The target is a PAAR domain-containing protein from Cupriavidus basilensis.

Target sequence: MFNKENYVNKSNVKQSYVVAFSGARTAKGGEILTGTSELSIDGHVGLRVGDIATYPDGRSAEIISGAGNAVCFDGVPMAIVGSVLSNGDTIVSSSTSLFTFNEIEGAPIPGLLEPGYRFFAVNGVQN

Starting nanobody binder, numbered sequentially along its chain: QVQLVESGGGLVQAGGSLRLSCAASGFILDIFNDHWYRQAPGKEREWVAAIEYTNGATHYADSVKGRFTISRDNAKNTVYLQMNSLKPEDTAVYYCNVITKIGGGSIKQYWGQGTQVTVSS

Folding the sequences together gives this model.
Amino acid sequence: MFNKENYVNKSNVKQSYVVAFSGARTAKGGEILTGTSELSIDGHVGLRVGDIATYPDGRSAEIISGAGNAVCFDGVPMAIVGSVLSNGDTIVSSSTSLFTFNEIEGAPIPGLLEPGYRFFAVNGVQN
Amino acid sequence: QVQLVESGGGLVQAGGSLRLSCAASGFILDIFNDHWYRQAPGKEREWVAAIEYTNGATHYADSVKGRFTISRDNAKNTVYLQMNSLKPEDTAVYYCNVITKIGGGSIKQYWGQGTQVTVSS
Repeated sequence: MFNKENYVNKSNVKQSYVVAFSGARTAKGGEILTGTSELSIDGHVGLRVGDIATYPDGRSAEIISGAGNAVCFDGVPMAIVGSVLSNGDTIVSSSTSLFTFNEIEGAPIPGLLEPGYRFFAVNGVQN
Repeated sequence: QVQLVESGGGLVQAGGSLRLSCAASGFILDIFNDHWYRQAPGKEREWVAAIEYTNGATHYADSVKGRFTISRDNAKNTVYLQMNSLKPEDTAVYYCNVITKIGGGSIKQYWGQGTQVTVSS
């Protein structure tokens, strides 16, 4: 039996988003091999805003947008397929698509995909 | 704090069936994902099955596909793993894992203590 939120809101779903996990790849050939969350699925670690993509030429870029208020870990938004990086790159795939969330028509998610949007948690304190 | 309690493990002959339950209790706003993992002695923990919160879609490792079924009873906050056509290689401690919202969009991942499944040949 599914909870009523899954069924009641399917006709009202604006878009579904996939949370990105370690091993995610970017459009310009980057790869995010490690993450700073403690969330794991099948050996892959959930990625957050601030996690680092690395490139074959040795350069790096920071994930700067994510799930906004929909999903966060220690006050920092999770990264998603579609997240933007500091060099203008984007996450195009995740190592797993098993963790998703929905944006509902008429109920915008604060900070979703907004560059620089993050809550910072230090010792359980959120800004 | 969320607590997960697995039950339904035991000793079963090859070809038999078992149904595992994972009951969640404590402060839970929403569950995002439910997973089953297993760990055989001397091996790394292996992902087995998942059910997505948002759409009820189910996913299985190739080694169990067609034999195992994950399901969820939202009214009871309980996830089930129906295991049919059991083989000796299914012998392991089975763990449930939930990913849940705890407030303000924050997520936590919780593990149960595990339940032993032993399949005799």

All structures and binding effects here are computed rather than measured.

## Design 1: I99E+G105P

In the binder's CDR3, I99 rests against target L39, I41 and F99, while G105 forms a backbone hydrogen bond with target C72. Which way does affinity move with I99E+G105P?

Prediction: Steeply downward, and the starting design remains the running best. No reliable binding pose emerges. A charged glutamate probably suits that hydrophobic patch poorly, but this design cannot separate the two edits.

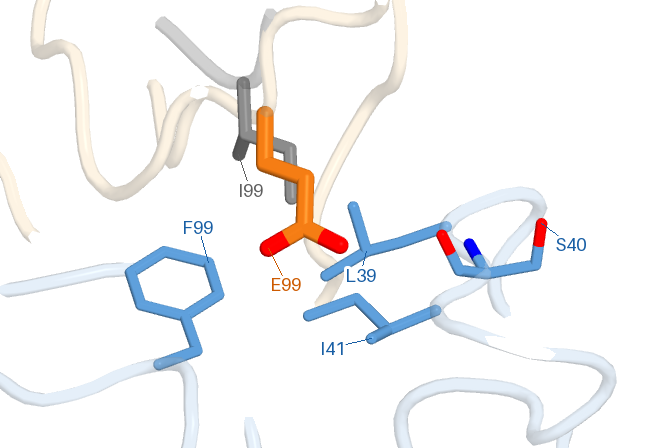
I99E, overlaid on the earlier pose near target L39, S40, I41 and F99, with the old side chain gray, the new one orange and target residues blue. The close-ups each come from a single predicted structure, whose polar contacts are dashed; the description keeps to bonds found in a majority of the models.

## Design 2: D30P

Binder D30, in CDR1, has no lasting contact with the target. Does D30P bring about stronger binding than that of the running best?

Prediction: No, binding is about equal, and D30 stays. The pose shifts, but proline finds no lasting contact either, suggesting that this side chain contributes little.

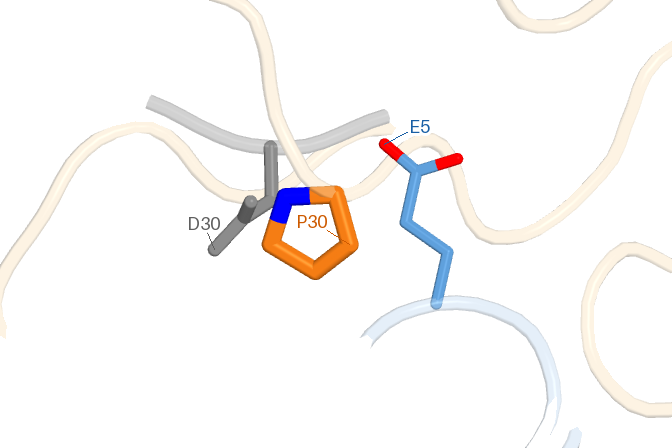
D30P, shown with target E5.

## Design 3: S106T

Binder S106, in CDR3, only grazes target C72. Would you expect S106T to destabilise the complex?

Prediction: No, stability likely stays about the same, and the edit is not kept. Threonine also just brushes C72, so its extra methyl group apparently finds little to do.

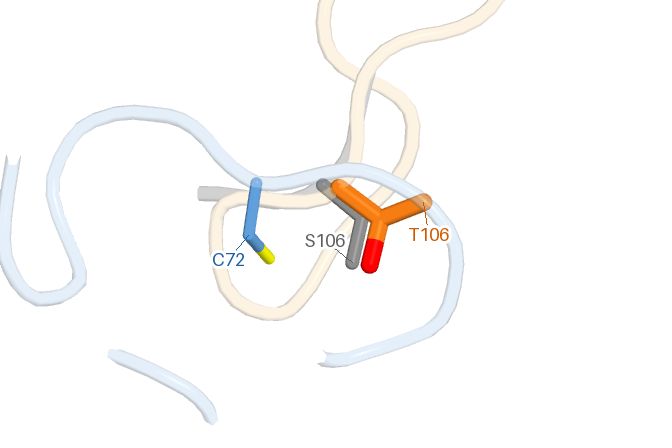
S106T beside target C72.

## Design 4: Q109Y

Binder Q109, in CDR3, lies against target L39 and hydrogen-bonds to the backbone of target S40. Briefly, what does Q109Y do to binding?

Prediction: It impairs binding severely, so Q109 stays. The variant has no dependable pose. A rigid aromatic ring may be unable to fit where the slender amide reaches the target's backbone.

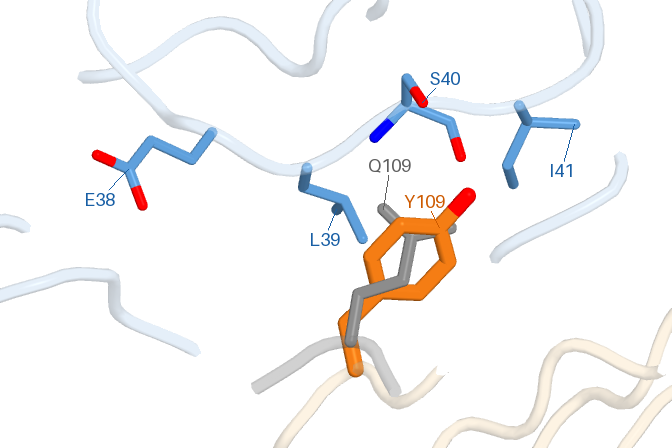
Q109Y, overlaid on the earlier pose near target E38, L39, S40 and I41.

## Design 5: Y53K

Binder Y53 sits in CDR2 and makes no consistent target contact. Would Y53K disrupt binding?

Prediction: No, it enhances binding, and this becomes the running best. Lysine makes no consistent contact either, so the contacts do not explain the gain.

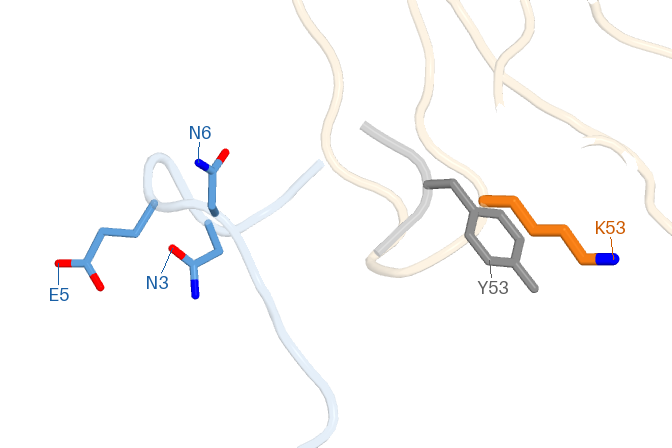
Y53K, shown with target N3, E5 and N6.

## Design 6: S106N

In the running best, binder S106 lightly brushes target C72 and A121. In which direction does affinity move with S106N?

Prediction: Upward, and the edit is carried forward. Asparagine hydrogen-bonds to the backbone of target D74 and G75. It reaches further than serine or threonine, which may help in this particular setting.

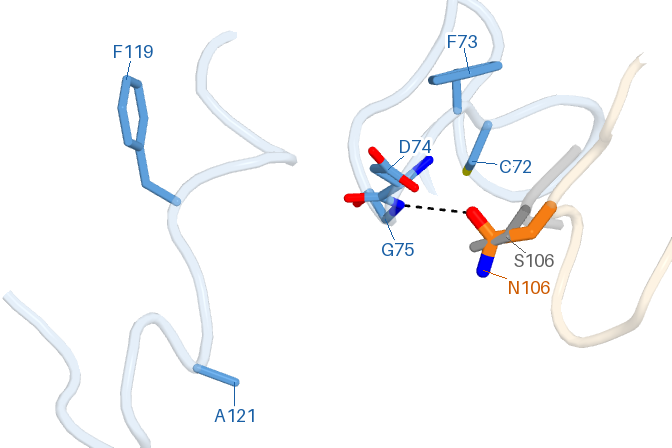
S106N near target C72, F73, D74 and G75.

## Design 7: E52Y

Binder E52, in CDR2, leans on target L98. Does E52Y give stronger binding than the running best?

Prediction: No, binding weakens greatly, and E52 stays. Tyrosine keeps the L98 contact and hydrogen-bonds to the backbone of target S97, L98 and F99, but binder T54 loses its hydrogen bond to target T100. The bulky ring may unsettle its neighbours, at a cost the new bonds do not repay.

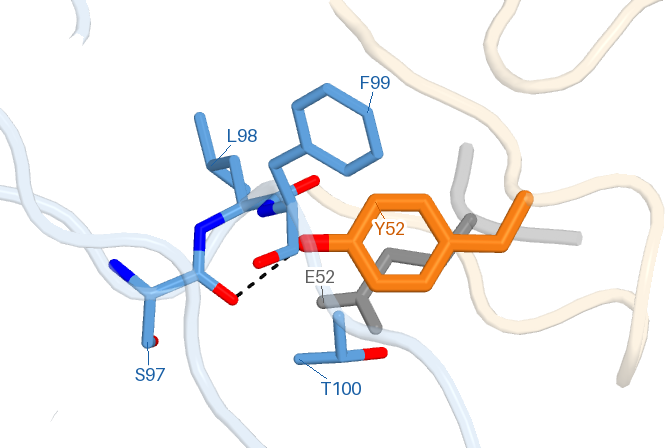
E52Y beside target S97, L98, F99 and T100.

## Design 8: G105P

Binder G105 meets target C72 through a backbone hydrogen bond. Would you expect G105P on its own to destabilise the complex?

Prediction: No, the complex is likely stabilised, giving a new running best. Proline preserves that bond and nestles against target N69, C72 and F119, while binder K101 gains a hydrogen bond to the backbone of target A70. The ring plausibly adds contact surface and stiffens the loop. This points to I99E as the problem in design 1, although the background has since changed.

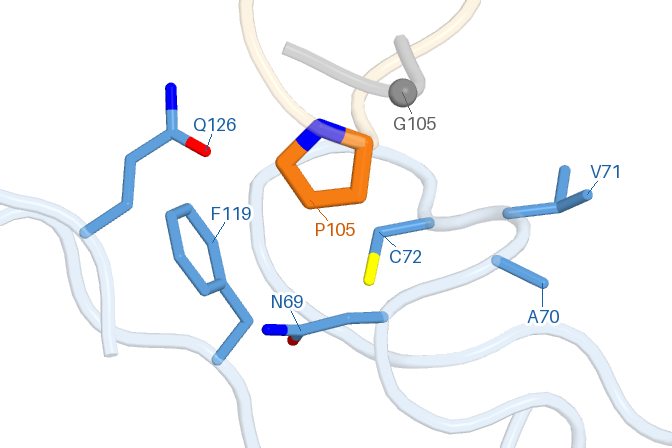
G105P near target N69, A70, C72 and F119.

## Design 9: T54S

Binder T54, in CDR2, hydrogen-bonds to target T100 and touches target N102. In brief, how does T54S affect binding?

Prediction: It has little effect, and T54 is retained. Serine keeps the T100 bond but loses the N102 contact, so the hydroxyl probably matters more than the methyl group.

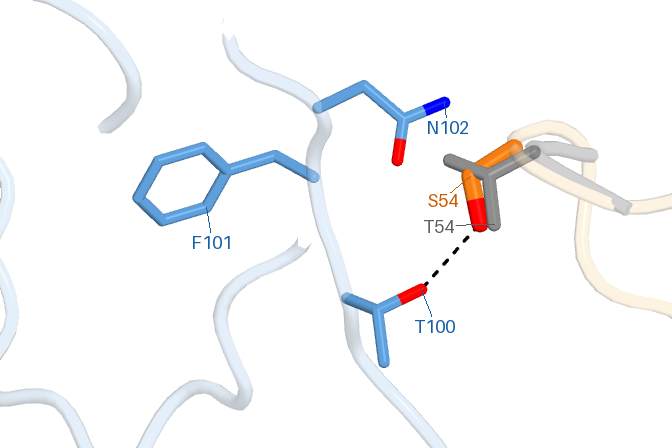
T54S beside target T100, F101 and N102.

## Design 10: I99V+K101M

In CDR3, binder I99 now rests on target I41 and F99, and binder K101 hydrogen-bonds to the backbone of target A70. Would I99V+K101M disrupt binding?

Prediction: Yes, drastically, and neither edit is kept. No trustworthy pose is found. Valine may underfill the hydrophobic patch, and methionine lacks lysine's hydrogen-bonding amino group. Either or both could be responsible.

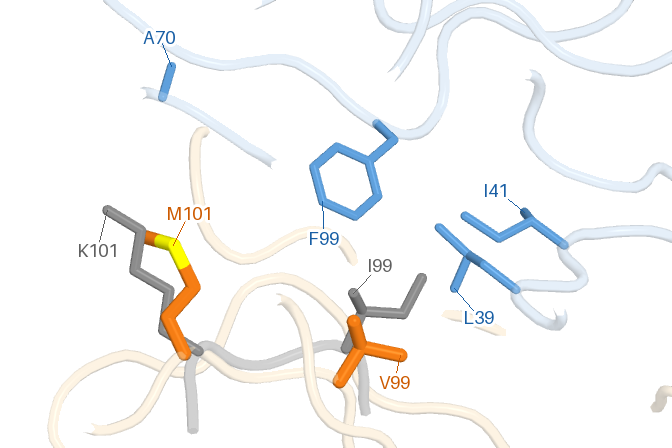
I99V+K101M, shown with target L39, I41, A70 and F99.

## Design 11: F32W+T54W

Binder F32, in CDR1, sits against target V71 and F99, while binder T54 bonds to target T100 and touches N102. Where does affinity go with F32W+T54W?

Prediction: Downward, so the running best stands. W32 keeps the old contacts and adds target F101. W54 hydrogen-bonds to the backbone of T100 but loses N102. The larger rings may crowd the interface, though neither can be blamed individually.

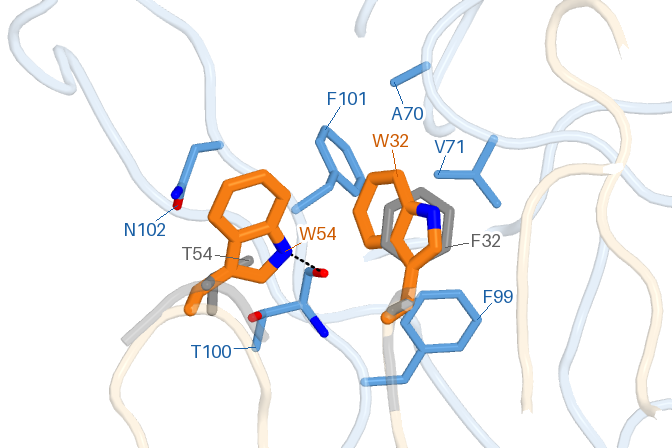
F32W+T54W near target V71, F99, T100, F101 and N102.

## Design 12: F32L+E52Q

Binder F32 contacts target V71 and F99, and binder E52 contacts target L98. Does F32L+E52Q bring about stronger binding than the running best?

Prediction: Yes, stronger binding results, and both edits are carried forward. L32 retains only the F99 contact. Q52 still leans on L98 and now hydrogen-bonds to its backbone and to target T100, while binder I107 gains contact with target M78. An amide can donate hydrogen bonds where a carboxylate cannot, which may help, but the credit belongs to the pair.

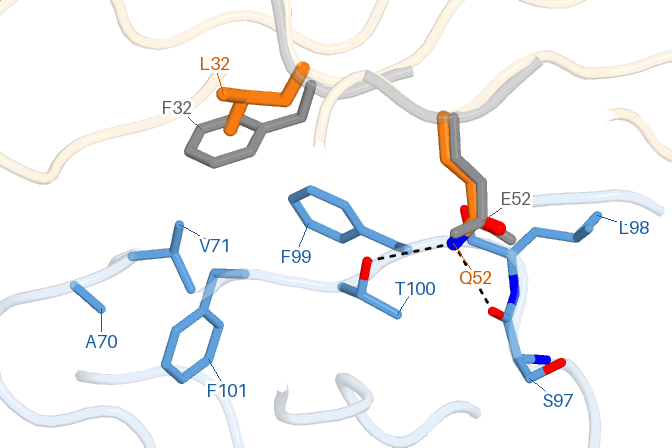
F32L+E52Q near target V71, L98, F99 and T100.

## Design 13: H59R

Binder H59, in CDR2, lies against target L98. Would you expect H59R to destabilise the complex?

Prediction: Yes, the complex is likely much less stable, and H59 stays. Arginine still touches L98, but binder Q52 trades its bond to the L98 backbone for one to the T100 backbone. Binder T54 loses target F101 and N102, while binder I99 gains target L39. The long, charged side chain may disturb how CDR2 sits.

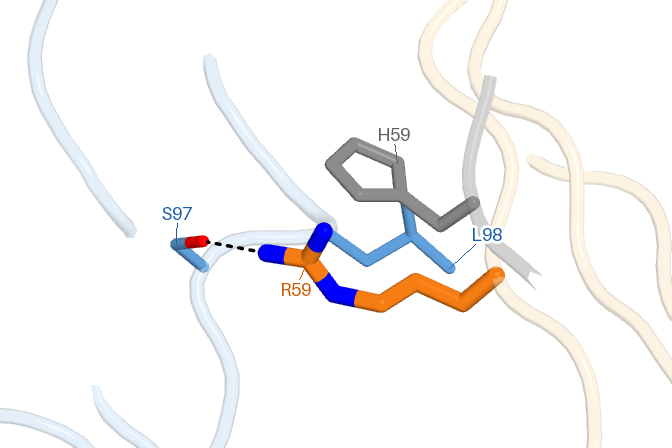
H59R beside target S97 and L98.

## Design 14: N106S

Binder N106 hydrogen-bonds to the backbone of target D74 and G75. Briefly, what does N106S mean for binding?

Prediction: No real change, and N106 is retained. Serine gives up those bonds and merely skims target C72, while binder P105 gains contact with target V71. Asparagine's advantage in design 6 therefore seems to depend on the surrounding residues.

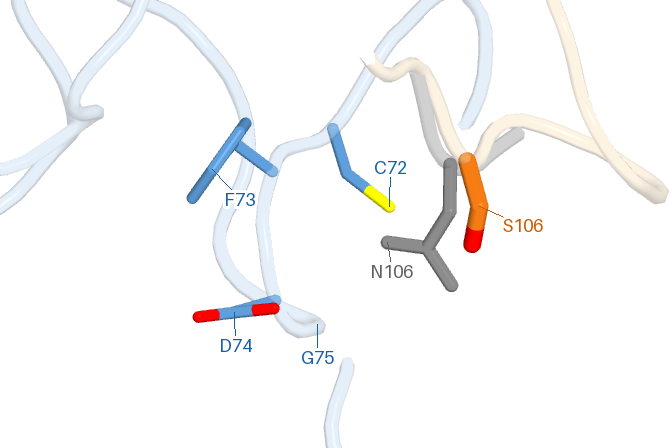
N106S near target C72, F73, D74 and G75.

## Design 15: N106D

Binder N106 again starts out bonded to the backbone of target D74 and G75. Would N106D disrupt binding?

Prediction: No, binding looks essentially undisturbed, and the running best is unchanged. Aspartate bonds to the same backbone, though binder I107 loses contact with target M78. This position appears to tolerate a negative charge.

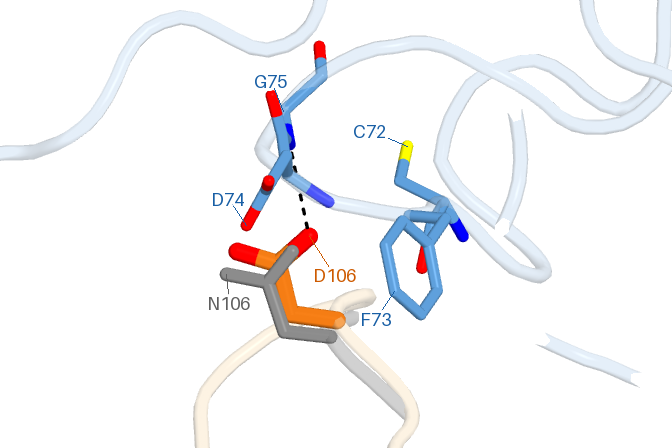
N106D near target C72, F73, D74 and G75.

## What the predictions favor

The overall best is design 12, carrying F32L+E52Q+Y53K+G105P+S106N. It has a confidently modelled interface and is predicted to bind far better than the start.

Final sequence: QVQLVESGGGLVQAGGSLRLSCAASGFILDILNDHWYRQAPGKEREWVAAIQKTNGATHYADSVKGRFTISRDNAKNTVYLQMNSLKPEDTAVYYCNVITKIGGPNIKQYWGQGTQVTVSS

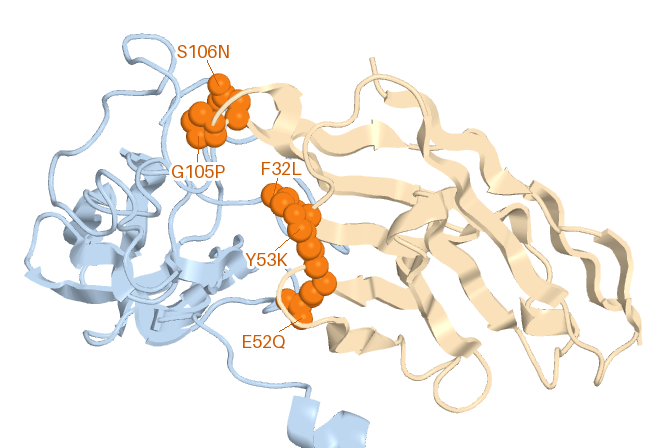
The final complex, with the target pale blue, the binder pale orange and side chains that differ from the start as orange spheres.

The predictions favor nonpolar cover for the target's hydrophobic residues. Binder L32, I99 and I107 gather on target F99, with I99 also reaching I41 and I107 reaching L39, V71 and M78. Binder W47, Q52 and H59 surround target L98.

Around this core, they favor hydrogen bonds, mostly to the target's backbone: binder N33 and Q52 to L98, Y37 to D42, K101 to A70, Q109 to S40, and the backbones of P105 and I107 to C72. Of these binder residues, N33, Y37, W47 and I107 are never edited, so their importance is inferred from contacts alone.

Binder position 105 prefers proline to glycine, 54 accepts either small hydroxyl side chain, and 106 accepts asparagine, aspartate or serine in the final background. Lysine at 53 and the pair L32 and Q52 are also favored.

The predictions argue against tyrosine at binder positions 52 or 109, arginine at 59, paired tryptophans at 32 and 54, I99V+K101M and, probably, a negative charge at 99. Well-fitting side chains tend to fare better against this target than bulky ones, even when the bulk adds contacts.